Scientist: The target is the GEgh 16 protein from sordariomyceta: MQFATSIFTVLAFATAVNAHGHLIKPLAIMHTGAPQGNPDIRIPAQGCGAGVTISGRAAATFKAGSSGTTTWSMTNGDGGGPLSVSFDTTGKGTSFKDVAKITKNLEGVNGGVSNEVPRGPHDIIFTVPKIKCTGCVMQVRQNIQGKDGFGSCVVVDIV

The starting minibinder is: MEEEYRAYKRALLYLYRRLLRGEFTERDLFAWYQVASALLYMGRADEEVDRVIERSYERIIREYA

The predicted pose of the binder on its target:
């Protein structure tokens, strides 16, 4: 009882954390750090942003050349699309050369969507690049014109 | 705030217990992300929190990938 009440109270306060959108499936590598390290959970086009340590097991396995699905959790209108899905086969998370063709994207223009677009999970469907890797990094990134967008990195395998 | 930190920590441990019991839902996953993110943003030197976040992450990607 008390724990259930506590989680509800904390979730209400979690709206003070400045998050626009992030990858929830596969579950994004968590960002660690102070506000100056990750003030808006923004990431560069060729990076995973401040406070991300790339290590551990693959959170998903994709088949090269087949259709893949990932889920973006949108928390406000500025967390809208369009999104990009890209892969770094070196596993370093610093060079995302393998760009997926997206067949179902999140709505949005310059990172914004109307108030009628539901917040929460949105499935993004893409064609997995014809590459193979163990422990590559997938980046899902909100493209914002003229600035670093929002995004997430996750370790994946492509078989 | 110290009281907010303790509330977040209690929520994290509650979600971890649900995860271990096989009761973890998609709603719990969304809650977990918010709670874990807030605790990591606060940046306390709390080994229990860091360990639970790491263990939770590893279990979630294994079971909910």
């Amino acid at each position: 009882m008390q724990f259930a009440t506590s989680i509800f109270t904390v979730l209400a306060f979690a709206t003070a954390v400045n998050a626009h959108g992030h990858l929830i499936k596969p579950l994004a590598i968590m960002h660690t750090g102070a506000p100056q390290g990750n003030p808006d959970i923004r990431i560069p086009a060729q990076g995973c942003g401040a406070g991300v340590t790339i290590s551990g097991r693959a959170a998903a396995t994709f088949k090269a050349g087949s259709s893949g699905t990932t889920t973006w959790s949108m928390t406000n209108g500025d967390g809208g699309g369009p999104l990009s899905v890209s892969f770094d086969t070196t596993g370093k998370g610093t060079s995302f050369k393998d760009v997926a063709k997206i067949t179902k994207n999140l709505e949005g223009v310059n990172g914004g969507v109307s108030n009628e677009v539901p917040r929460g999970p949105h499935d993004i469907i893409f064609t997995v690049p014809k590459i193979k890797c163990t422990g590559c990094v997938m980046q899902v990134r909100q493209n914002i014109q003229g600035k670093d967008g929002f995004g997430s990195c996750v370790v994946v395998d492509i078989v | 705030m110290e009281e907010e930190y303790r509330a977040y920590k209690r929520a994290l441990l509650y979600l971890y217990r649900r995860l271990l019991r096989g009761e973890f839902t998609e709603r719990d996953l969304f809650a977990w992300y918010q709670v874990a993110s807030a605790l990591l943003y606060m940046g306390r030197a709390d080994e229990e929190v860091d360990r639970v976040i790491e263990r939770s992450y590893e279990r979630i990607i294994r079971e909910y990938a």

Colleague: All structures and effects on binding here are computed predictions, not measurements.

Scientist: The first mutant changes the binder's phenylalanine 30 to valine and alanine 38 to tryptophan, both in helix 2. Phe30 rests on the target's Ile24, Ser73 and Pro121, while Ala38 has no consistent partner.

Colleague: The modelled interface improves, making this the parent sequence. Val30 keeps only Pro121, and Trp38 reaches the target's Val17. The indole may add hydrophobic burial, but either substitution could be responsible.

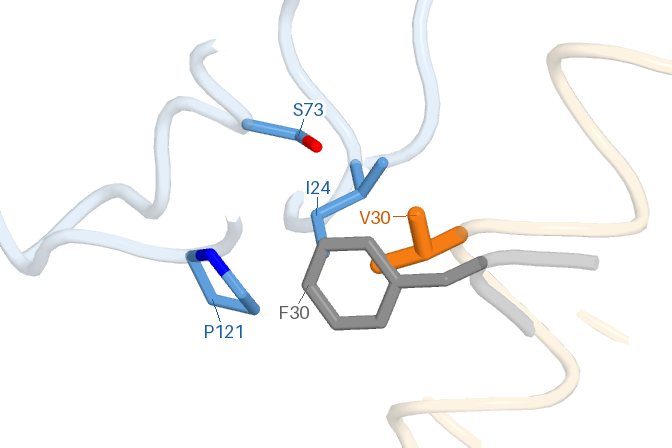
Phenylalanine 30 to valine beside target Ile24, Ser73 and Pro121, with the old side chain gray, the new one orange and target residues blue. Each close-up shows one of several predicted models, with close polar atoms joined by dashes; the text counts only contacts that most of the models share.

Scientist: What about alanine 7 to valine with tyrosine 64 to phenylalanine? The originals graze the target's Val10 and Lys25, respectively.

Colleague: The pair is predicted to be harmless, without a gain, so the parent stays. Phe64 leans on Lys25, while Val7 finds no lasting contact.

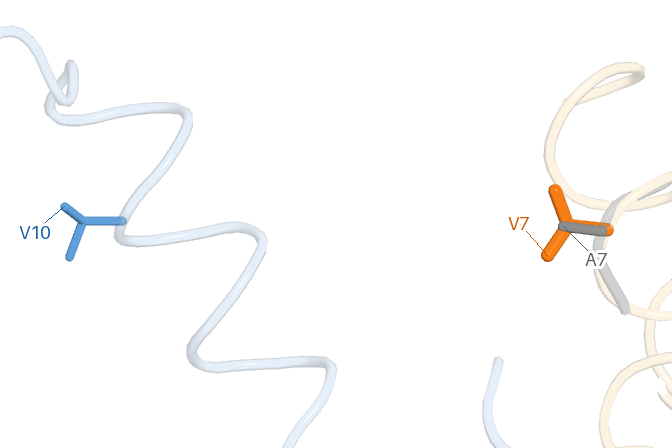
Alanine 7 to valine near target Val10.

Scientist: The binder's Glu26, in helix 2, forms a salt bridge with target Lys25 and touches Pro121. Suppose we change glutamate 26 to proline?

Colleague: Predicted affinity decreases sharply, and no reliable binding arrangement emerges. Proline removes the charge and constrains the backbone, and either might matter.

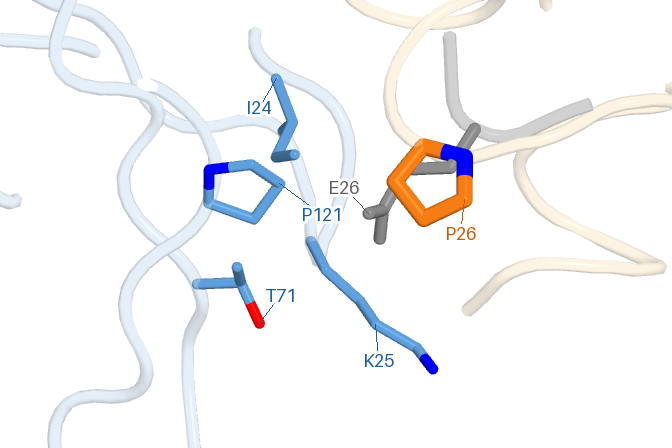
Glutamate 26 to proline near target Ile24, Lys25, Thr71 and Pro121.

Scientist: And glutamate 26 to lysine, plus glutamate 58 to isoleucine? Glu58, in helix 3, has no regular partner.

Colleague: That is predicted to destabilize the complex severely, leaving the binder's placement uncertain. A positive charge facing target Lys25 could be repulsive, though the substitutions aren't separated.

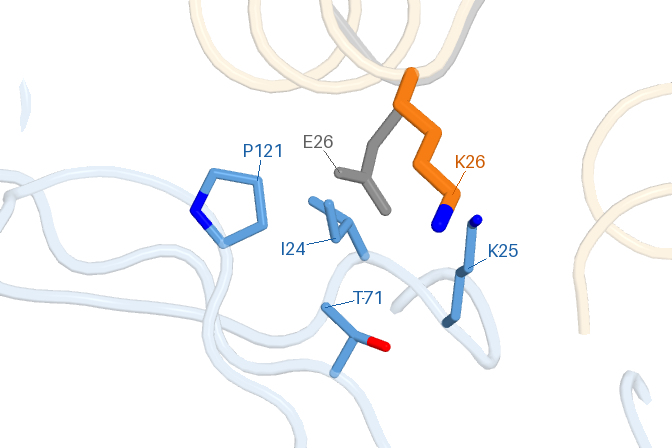
Glutamate 26 to lysine, overlaid on the earlier pose, near target Ile24, Lys25, Thr71 and Pro121.

Scientist: In helix 1, Leu15 makes no sustained contact with the target. How does leucine 15 to tyrosine fare?

Colleague: The modelled interface deteriorates. Tyr15 only brushes the target's Ile7 and Leu11, which doesn't explain the decline.

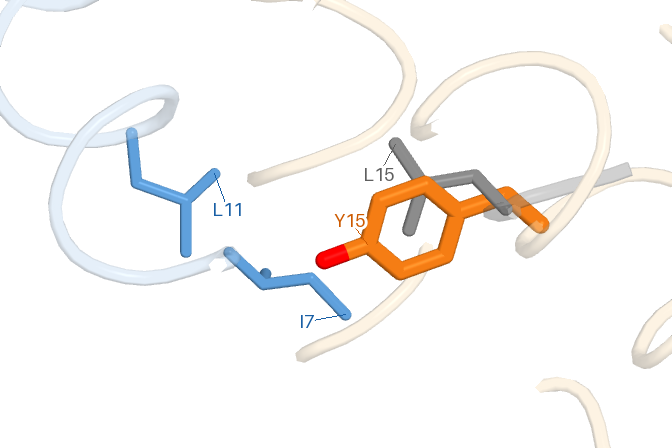
Leucine 15 to tyrosine near target Ile7 and Leu11.

Scientist: Take arginine 17 to phenylalanine with leucine 40 to isoleucine. Arg17 lies against the target's Phe3, and Leu40, in helix 2, against its Met30 and Thr32.

Colleague: Predicted affinity hardly moves, and the parent is kept. Phe17 loses Phe3, while Ile40 retains both partners, as suits a similarly sized hydrophobic side chain.

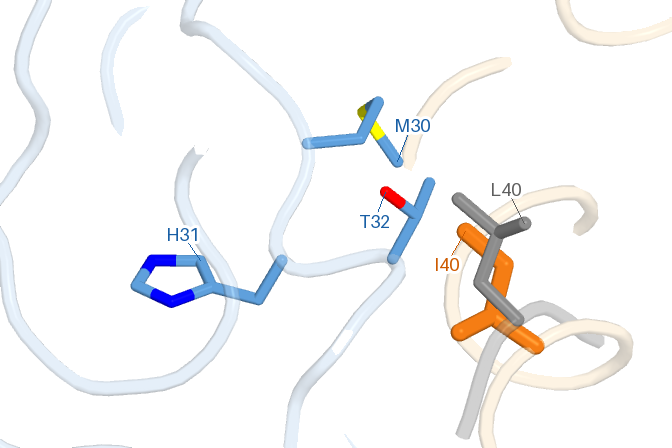
Leucine 40 to isoleucine beside target Met30, His31 and Thr32.

Scientist: What if leucine 40 to tyrosine accompanies alanine 11 to leucine? Ala11 just skims the target's Ile7.

Colleague: The combination is predicted to be harmful. Leu11 settles against Ile7, and Tyr40 still meets Met30 and Thr32. The ring may fit that loop less well, but the contacts single out neither substitution.

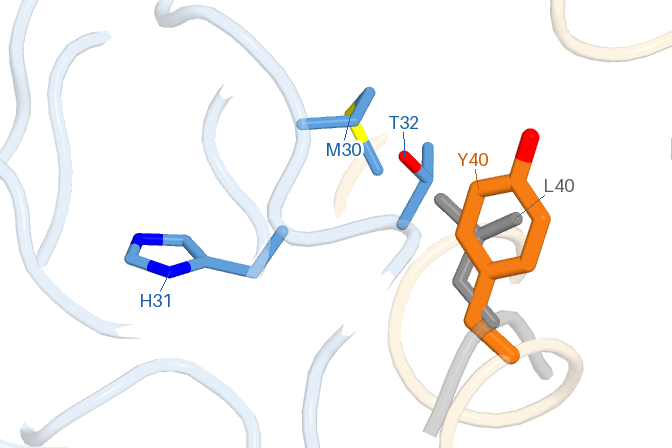
Leucine 40 to tyrosine beside target Met30, His31 and Thr32.

Scientist: Tyr64, in helix 3, only grazes target Lys25. What does tyrosine 64 to glutamine do?

Colleague: It is predicted to stabilize the complex and becomes the parent sequence. Gln64 rests on Lys25 and hydrogen-bonds to the backbone of target Ile24 and Leu27. Its amide can both donate and accept hydrogen bonds, probably supplying what the aromatic rings didn't. The gain comes even though the binder's Glu26 loses its salt bridge.

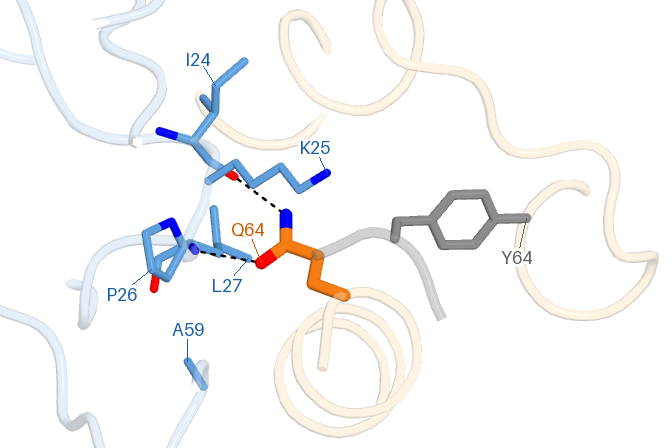
Tyrosine 64 to glutamine near target Ile24, Lys25, Pro26, Leu27 and Ala59.

Scientist: Leu40 still covers the target's Met30 and Thr32. How about leucine 40 to histidine?

Colleague: Predicted affinity decreases. His40 keeps Thr32 but loses Met30, and the binder's Tyr57 drops its hydrogen bond to the target's Leu27 backbone. A polar ring is likely a poorer partner for methionine.

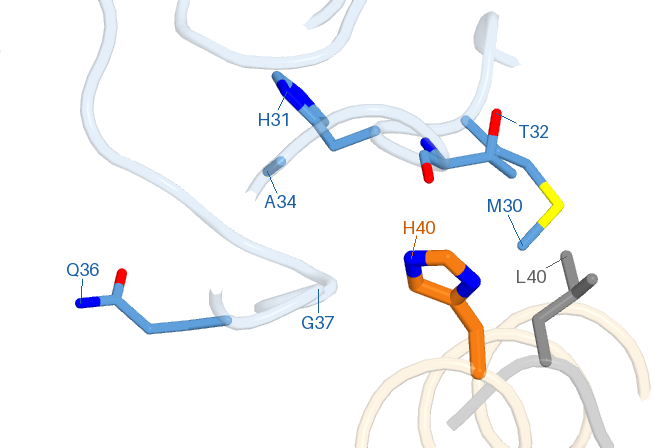
Leucine 40 to histidine near target Met30, His31, Thr32 and Gly37.

Scientist: Consider glutamate 26 to leucine with glycine 43 to alanine. Glu26 now just contacts target Pro121, and Gly43 sits in a binder loop without a stable partner.

Colleague: The modelled interface deteriorates greatly. Leu26 touches Ile24 and Pro121, Ala43 gains nothing, and Tyr57's hydrogen bond disappears. The parent already lacks the salt bridge, so losing that can't be the cause. Glutamate's polarity or glycine's flexibility may matter instead.

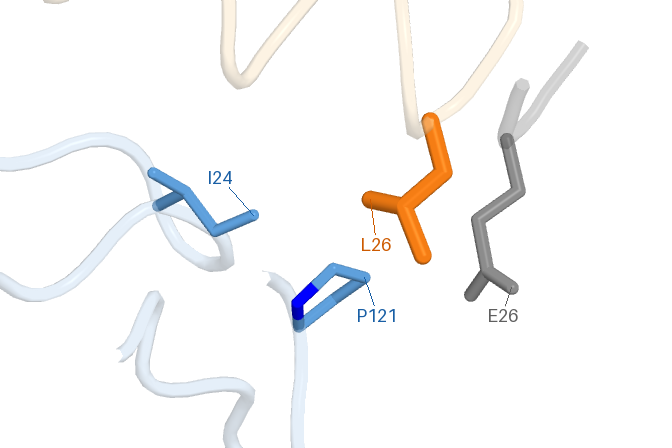
Glutamate 26 to leucine beside target Ile24 and Pro121.

Scientist: Tyr41, in helix 2, lies on the target's Gly37 and Pro39. What happens with tyrosine 41 to tryptophan?

Colleague: It is predicted to be harmless but no better, so it isn't adopted. Trp41 keeps both partners and hydrogen-bonds to Gly37's backbone. Either ring apparently suits this loop.

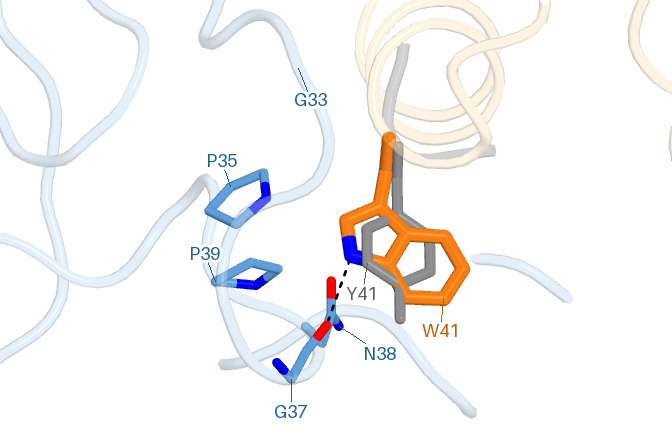
Tyrosine 41 to tryptophan, with the old binder overlaid on the new pose, near target Gly37, Asn38 and Pro39.

Scientist: And tryptophan 38 to tyrosine, where the indole meets target Val17?

Colleague: The modelled interface is about as good, and Trp38 stays. Tyr38 also covers Val17, suggesting that a smaller aromatic face suffices.

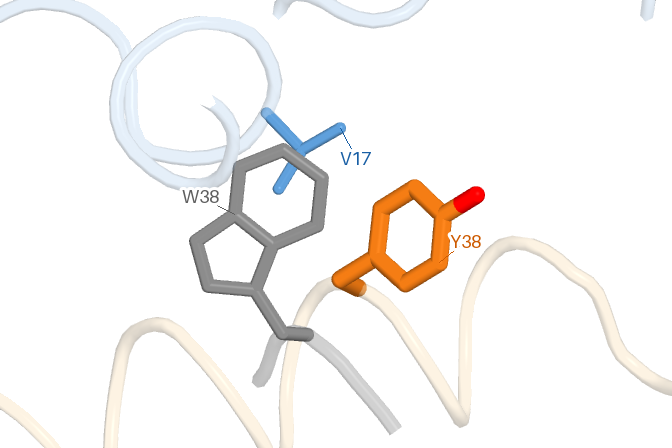
Tryptophan 38 to tyrosine beside target Val17.

Scientist: Another mutant pairs glutamine 34 to tyrosine with leucine 40 to alanine. Gln34 lightly touches target Thr75, and Leu40 has its Met30 and Thr32 contacts.

Colleague: This is predicted to destabilize the complex. Tyr34 reaches the target's Ala14, Ala19, His22, Pro39 and Thr75, but Ala40 loses Met30. That loss may outweigh the new packing, or the tyrosine may crowd the site.

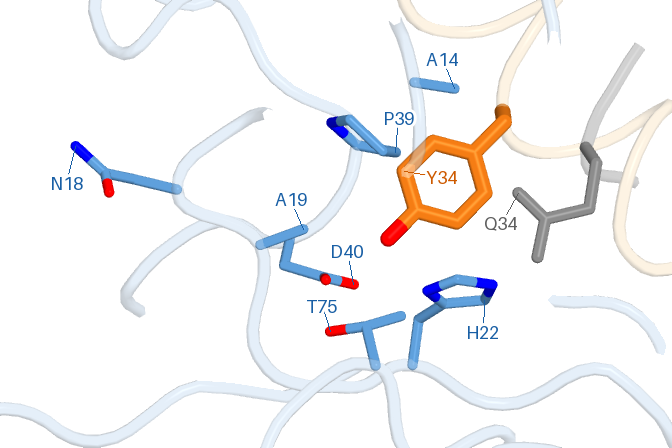
Glutamine 34 to tyrosine near target Ala14, Ala19, His22, Pro39 and Thr75.

Scientist: Trp32, in helix 2, sits against the target's Leu27 and Met30. What of tryptophan 32 to isoleucine?

Colleague: It is predicted to be very harmful, with no convincing bound pose. Isoleucine is hydrophobic too, but probably too small to span both residues.

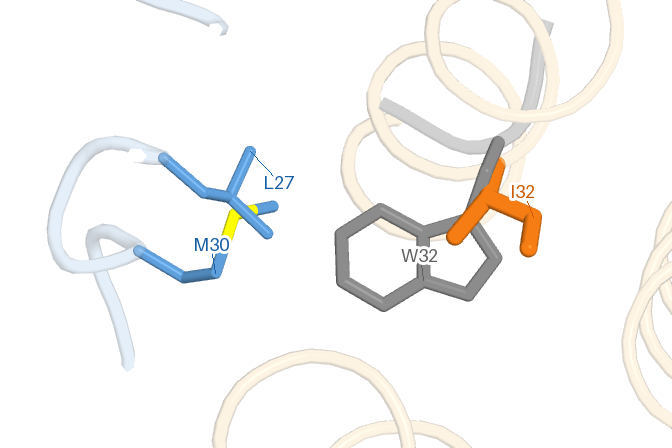
Tryptophan 32 to isoleucine, overlaid on the earlier pose, beside target Leu27 and Met30.

Scientist: In this parent, Glu58 forms a salt bridge with target Arg57. Does glutamate 58 to leucine matter?

Colleague: Predicted affinity is essentially unchanged, and the parent stands. Leu58 scarcely reaches Arg57, so the salt bridge seems dispensable, as solvent-exposed ones often are.

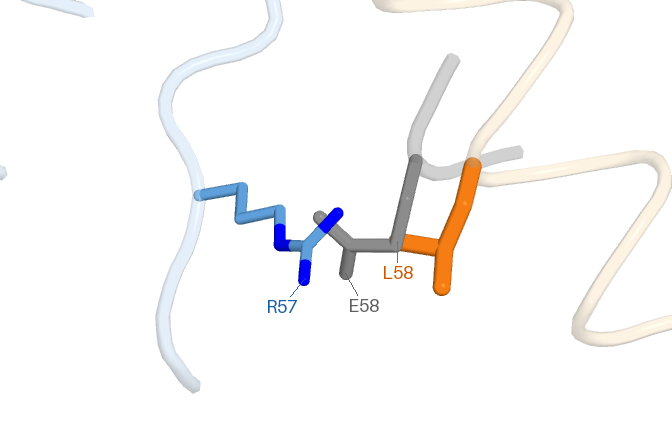
Glutamate 58 to leucine beside target Arg57.

Scientist: Ile60, in helix 3, presses on target Leu27. How does isoleucine 60 to leucine compare?

Colleague: The modelled interface deteriorates. Leu60 still touches Leu27, so the contacts offer no clear reason. Perhaps isoleucine's branching fits more snugly.

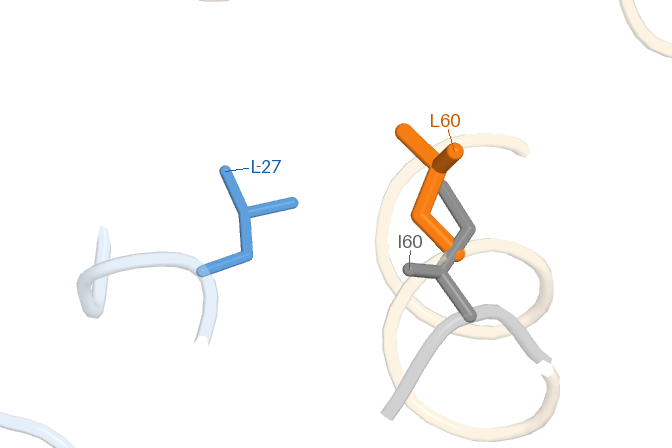
Isoleucine 60 to leucine beside target Leu27.

Scientist: What about leucine 40 to proline, at the contact with target Met30 and Thr32?

Colleague: That is predicted to be harmful. Pro40 holds neither partner, and Tyr57's hydrogen bond goes too. Proline lacks leucine's reach and may distort the helix.

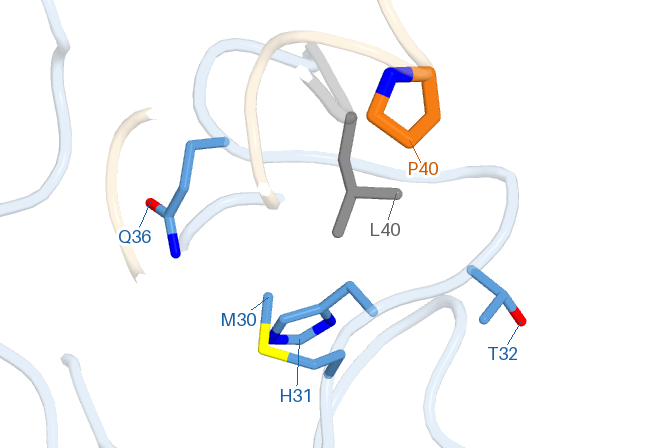
Leucine 40 to proline near target Met30, His31, Thr32 and Gln36.

Scientist: And tryptophan 32 to valine, facing target Leu27 and Met30?

Colleague: Predicted affinity decreases steeply, with no dependable placement of the binder. As with isoleucine, a small branched side chain apparently cannot replace the broad indole.

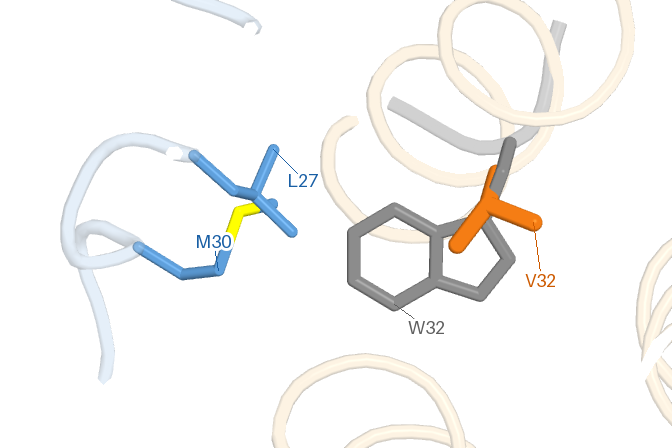
Tryptophan 32 to valine, overlaid on the earlier pose, beside target Leu27 and Met30.

Scientist: Which design comes out best?

Colleague: The one carrying Val30, Trp38 and Gln64. Its interface is modelled confidently and is far better than the starting one: MEEEYRAYKRALLYLYRRLLRGEFTERDLVAWYQVASWLLYMGRADEEVDRVIERSYERIIREQA

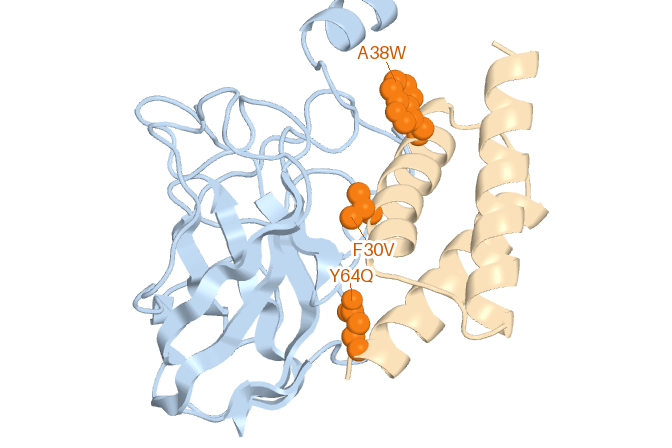
The final complex, with the target pale blue, the binder pale orange and side chains that differ from the start as orange spheres.

Scientist: So what does this target want from a binder?

Colleague: The predictions favor hydrophobic cover for the target's Leu27 and Met30. On the binder, that means tryptophan at 32, isoleucine at 60 and a medium-sized aliphatic residue at 40, supported by Leu29, Tyr33 and Tyr57, which were never varied. They also favor glutamine at 64 for hydrogen bonds to the target's backbone, and keeping glutamate at 26. Valine at 30 and tryptophan at 38 help as a pair. Either tyrosine or tryptophan serves at 38 and 41, and the charge at 58 looks optional.

They argue against small branched residues at 32, proline at 26 or 40, histidine at 40, tyrosine at 15 and leucine at 60. Lysine or leucine at 26 and tyrosine or alanine at 40 are also suspect, though each appeared only alongside another substitution.